Engineer: The target is a bacterial winged helix DNA-binding domain-containing protein.

Target sequence: MPDSNQTSLRRAPRAVPSVPDLDPVIHQRVRLGILSALAAGGTTSFTDLKTVLDLTDGNLSVHARKLEDAGYLEVRKSFADRTPLTEYALTEAGRVALEAYLDQMEALIQTARPS

Starting minibinder: MNVKLKFLGYERIEVDDDEIVVFEFKIKSDKFPEEYYVFGEWNKNSKEKVKIDHMTMFDKGGYLYGFKKEGLSEKIIREIQREIAKEVIKEEGL

All structures and binding effects discussed here are computed, not measured.

What does D59F do to the binder?

Analyst: It is predicted to be tolerated. D59, in a loop, only grazes target P84, and the phenylalanine variant has no reliable pose to interpret. With nothing gained, the starting design remains the incumbent.

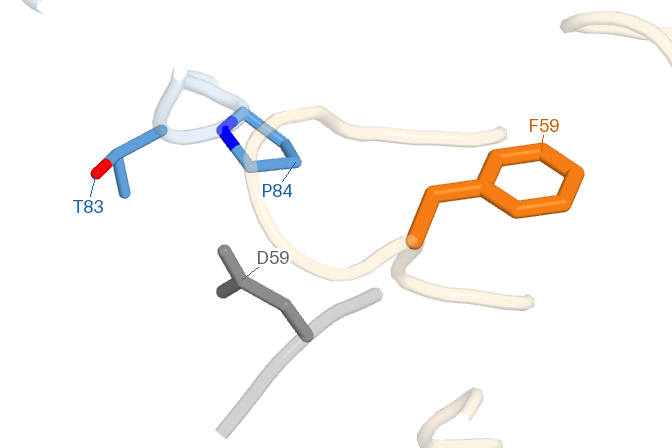
D59F laid onto the earlier pose near target T83 and P84, with the old side chain gray, the new one orange and target residues blue. In every panel, a dashed line is a polar contact in that particular model; the text follows the consensus of the predictions, so the two can differ.

Engineer: How about V22L, on the second strand?

Analyst: Predicted affinity is about the same. Valine rests against target G58, and leucine reaches V62 as well. The pose shifts, bringing binder F58 against target D57 and binder Y63 against target T86, but the added contacts bring no net benefit. V22 stays.

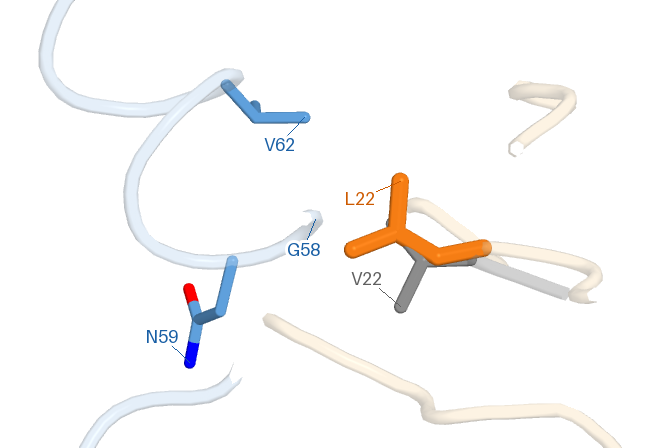
V22L with target G58, N59 and V62, the old binder laid onto the new pose.

Engineer: And E24K, on the same strand?

Analyst: It is predicted to boost binding greatly. E24 puts a negative charge beside target D57, whereas lysine forms a salt bridge with it. The pose adjusts, and binder E41 settles against target R65. Turning repulsion into attraction probably explains the gain, and this variant becomes the incumbent.

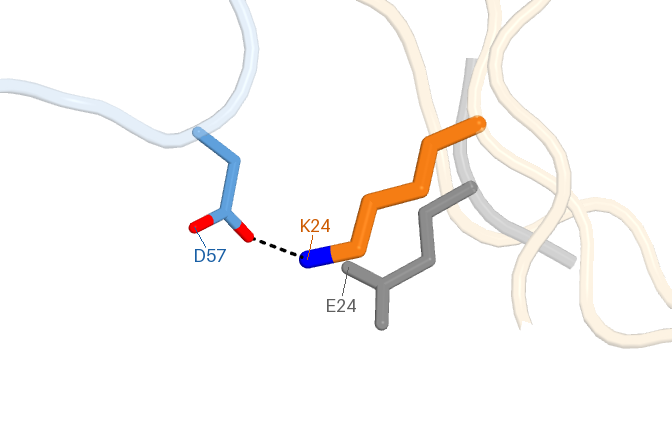
E24K beside target D57.

Engineer: What happens with the loop swap L64V?

Analyst: It is predicted to be harmless. Leucine lies against target F46 and Y88, and valine keeps both while adding V75. The smaller hydrophobic side chain seems adequate here but offers no advantage, so L64 stays.

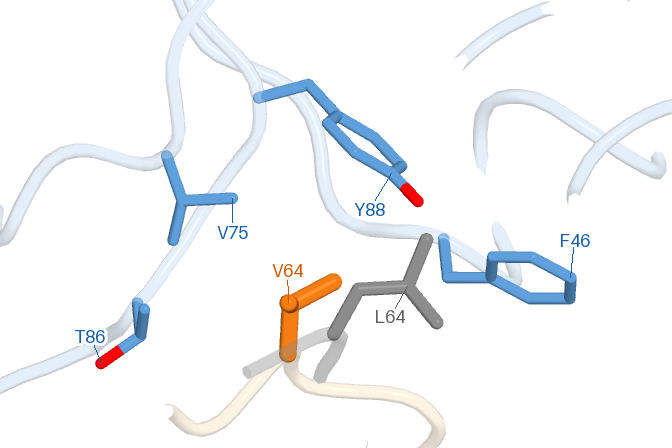
L64V with target F46, V75, T86 and Y88, the old binder laid onto the new pose.

Engineer: What about G62L, in that same loop?

Analyst: That variant is a poorer predicted binder. Glycine just brushes target F46 and T47. With leucine, the pose moves and a backbone hydrogen bond forms to target T86, but binder L64 loses target F46. The lost packing may outweigh the new bond, and the incumbent keeps G62.

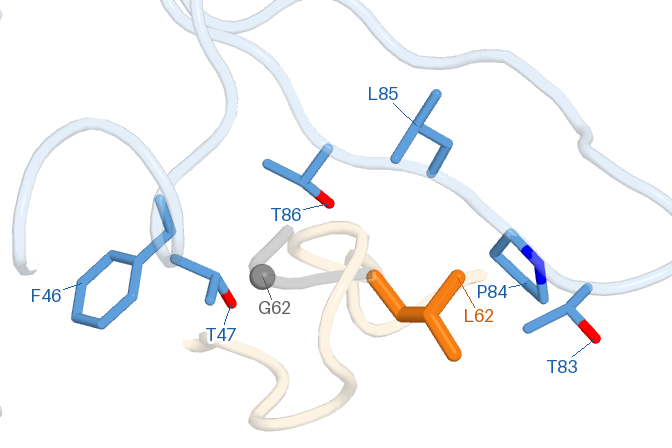
G62L with target F46, T47 and T83 through T86.

Engineer: How does H54Q fare, on the fourth strand?

Analyst: Predicted affinity is lower. Histidine leans on R65 in a target helix, while glutamine hardly reaches R65 or E68. In the shifted pose, binder Y63 and L64 gain backbone hydrogen bonds to target T86, and Y63 replaces L64 against target F46. These apparently fail to make up for the lost packing, so H54 stays.

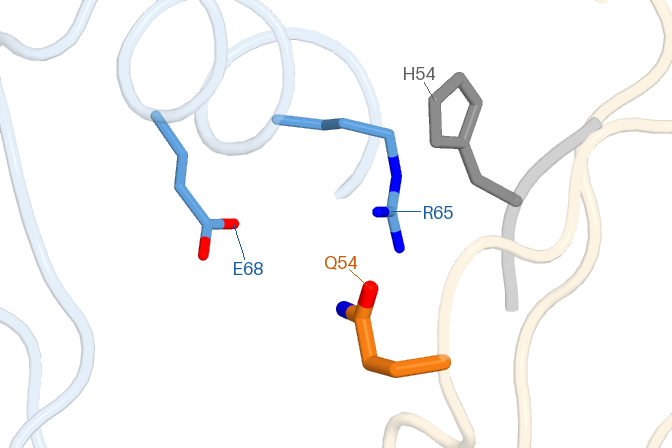
H54Q with target R65 and E68, the old binder laid onto the new pose.

Engineer: The next step is D16N, in the loop after the first strand.

Analyst: It is predicted to be very damaging. Aspartate forms salt bridges with target R31 and K66, while asparagine holds no lasting contact. Binder V15 also loses target V62, and binder L64 loses target F46. The two side chains are similar in size, which points to charge as what matters. D16 is retained.

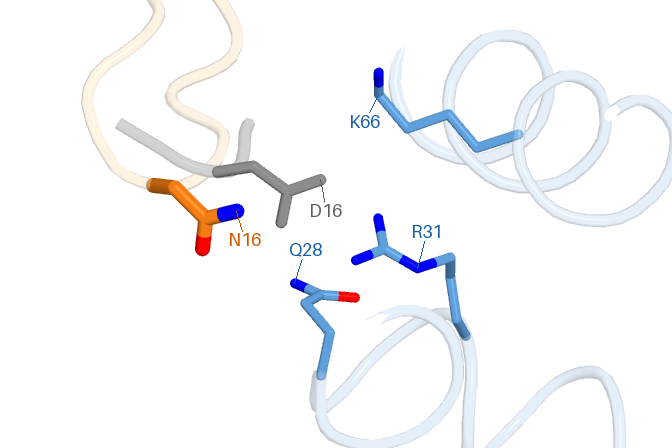
D16N with target Q28, R31 and K66.

Engineer: And D16L?

Analyst: Predicted affinity is far lower, and the swap is dropped. The pose is too uncertain to read contacts from, but leucine cannot form the aspartate's salt bridges, which fits the same explanation.

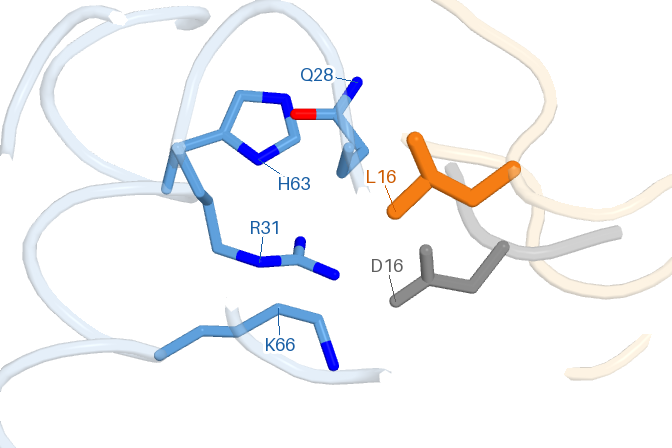
D16L with target Q28, R31, H63 and K66.

Engineer: What does the loop swap G61N do?

Analyst: It is predicted to be highly advantageous, and joins E24K in the incumbent. Glycine skims target S45 and asparagine skims target T47, so these contacts do not explain the gain. An effect on the loop's shape is possible, but that is conjecture.

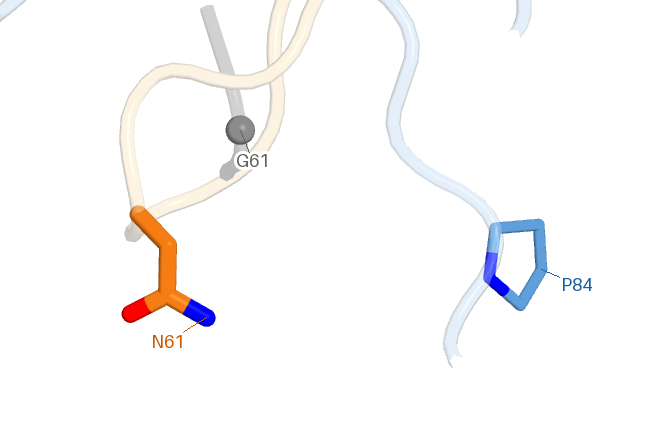
G61N near target P84.

Engineer: How about F39L, on the third strand?

Analyst: This variant is a better predicted binder and becomes the incumbent. Both side chains sit against target F46 and D57. Leucine may fit that space more comfortably than a rigid ring, though the unchanged partners leave the reason open.

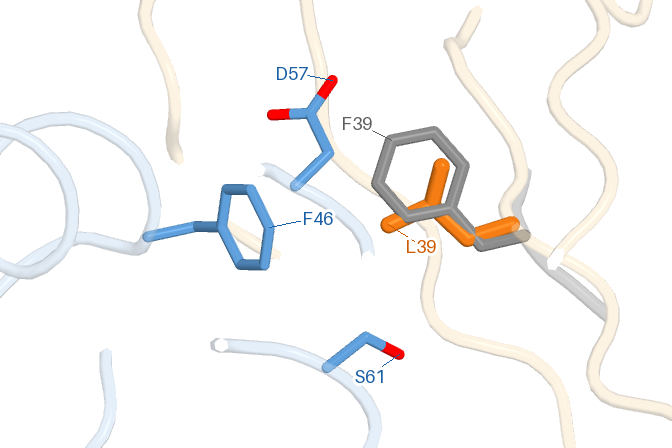
F39L with target F46, D57 and S61.

Engineer: On that background, what does L64Q do?

Analyst: It is predicted to diminish binding sharply. L64 now nestles among target F46, V75, T86, E87 and Y88, with a hydrogen bond between its backbone and that of T86. Glutamine keeps all of this except E87, while binder D16 loses its packing against target K66. A polar amide probably suits this largely hydrophobic patch poorly, so leucine stays.

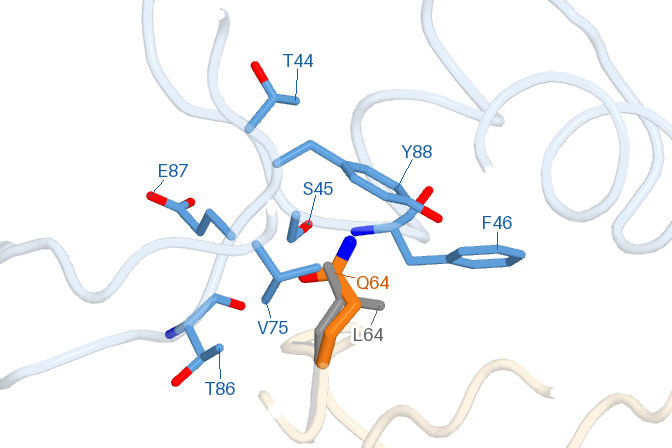
L64Q with target residues including F46, V75, T86, E87 and Y88.

Engineer: And L64I?

Analyst: It is predicted to be harmful, though less so, and is not kept. Isoleucine preserves the backbone bond but loses target F46, and the salt bridge from binder E70 to target K77 disappears. Shape seems to matter as well as hydrophobicity. Branching near the backbone is unlikely to be the whole reason, since valine shares it and was tolerated in an earlier incumbent, where it kept the F46 contact.

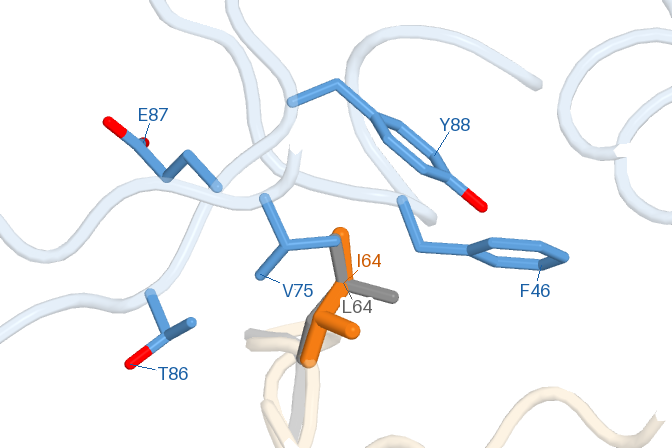
L64I with target F46, V75, T86, E87 and Y88.

Engineer: What about L64F?

Analyst: That is a much poorer predicted binder. The backbone bond to target T86 survives, but contact with target F46 and E87 is lost. The ring may be too bulky to settle where leucine does, and the incumbent stands.

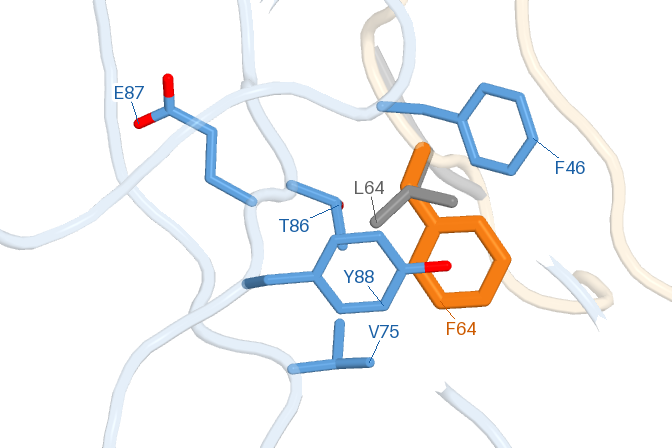
L64F with target F46, V75, T86, E87 and Y88.

Engineer: What comes of E70D, another loop swap?

Analyst: Predicted affinity is essentially unchanged. Glutamate forms a salt bridge with target K77, which the shorter aspartate scarcely reaches. That suggests the bridge contributes little. E70 stays.

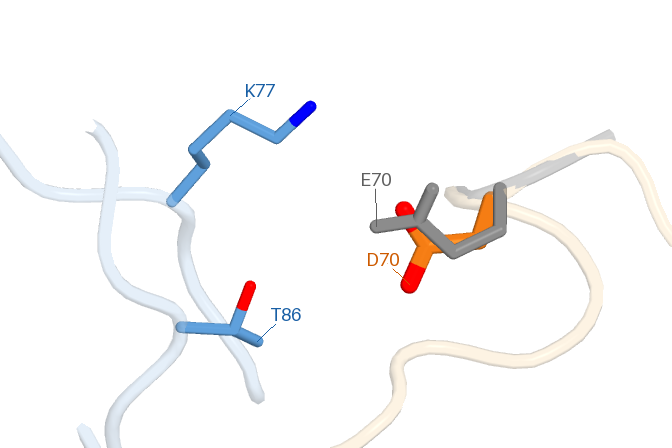
E70D with target K77 and T86.

Engineer: The next step is Y36R, on the third strand.

Analyst: It is predicted to be very harmful and is set aside. Neither residue has a persistent target contact, so the effect looks indirect, perhaps through the binder's own fold. Elsewhere, binder T56 and L64 lose packing against target F46 and T86 respectively, and binder E70 loses its bridge to target K77. Backbone hydrogen bonds appear from binder G62 to target T47 and from binder L64 to target T86, apparently without compensating.

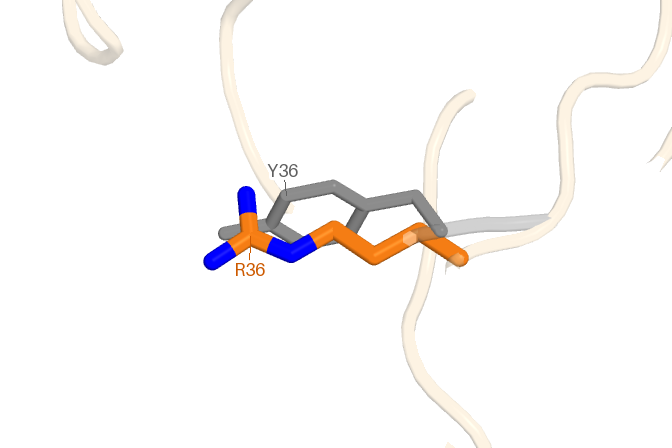
Y36R, with no target residue close enough to draw.

Engineer: How does G62H fare?

Analyst: Predicted affinity is much lower. In this incumbent, glycine makes a backbone-to-backbone hydrogen bond with target F46. Histidine trades it for packing against target F46 and D57 and a hydrogen bond to D57. Binder Y63 and L64 gain contacts around target K77, but binder D16, I20 and L39 lose packing against target K66, V62 and F46 respectively. As with leucine, a large side chain here seems to disturb the wider fit, so G62 remains.

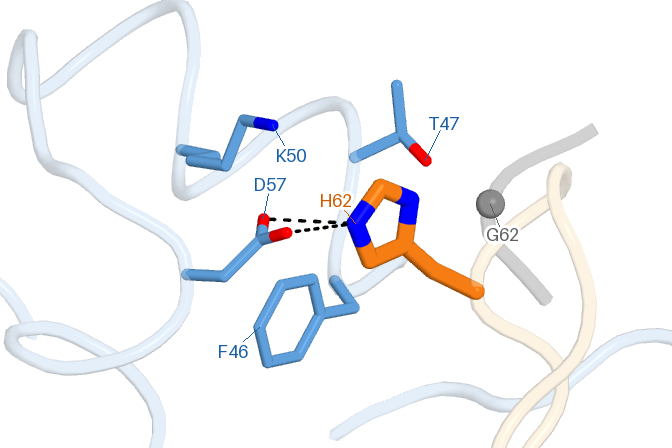
G62H with target F46, T47, K50 and D57.

Engineer: And L39E?

Analyst: It is predicted to diminish binding severely and is not carried forward. Leucine's contacts with target F46 and D57 give way to a glancing one with K77 as the pose shifts. Binder T56 loses target F46 and its hydrogen bond to target S61, and binder D16 no longer presses against target K66. A carboxylate is probably unwelcome beside an aromatic ring and another acid.

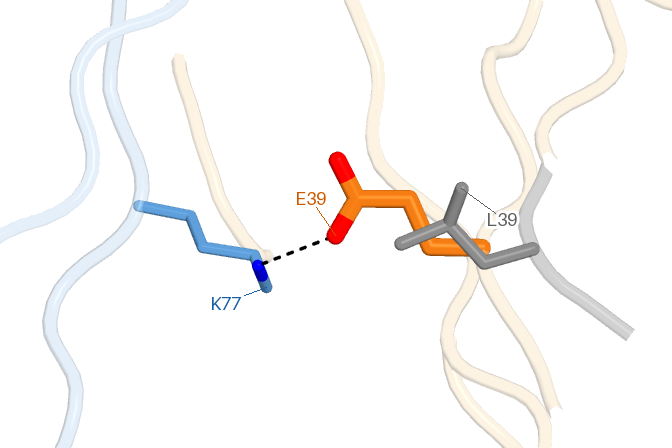
L39E with target K77, the old binder laid onto the new pose.

Engineer: Which design comes out best overall?

Analyst: The one carrying E24K/F39L/G61N, a far better predicted binder than the start, with a confidently modelled interface.

Its sequence: MNVKLKFLGYERIEVDDDEIVVFKFKIKSDKFPEEYYVLGEWNKNSKEKVKIDHMTMFDKNGYLYGFKKEGLSEKIIREIQREIAKEVIKEEGL

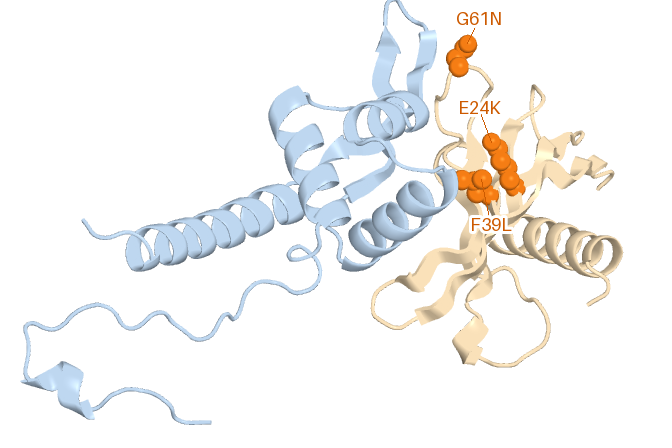
The whole final complex, with the target pale blue, the binder pale orange and the E24K/F39L/G61N side chains as orange spheres.

Engineer: So what does this target want from a binder?

Analyst: Along the target's helices, the predictions favor complementary charges: binder K24 facing target D57, and binder D16 facing target R31 and K66. They prefer leucine at binder position 39, against target F46 and D57, and histidine over glutamine at 54, against target R65. Binder I13, V15, I20 and V22 add hydrophobic packing, and binder E41 pairs with target R65, though of these only V22 is varied here.

In the binder's loop, they favor asparagine at 61, for unclear reasons, and glycine at 62, whose backbone bonds to target F46. Position 64 is best served by an aliphatic side chain that reaches target F46, V75 and Y88, with leucine the best supported choice.

The predictions argue against acids near target D57, removing the charge of binder D16, bulk at binder position 62, glutamine, phenylalanine or isoleucine at 64, and arginine in place of binder Y36, even though that residue has no stable contact with the target.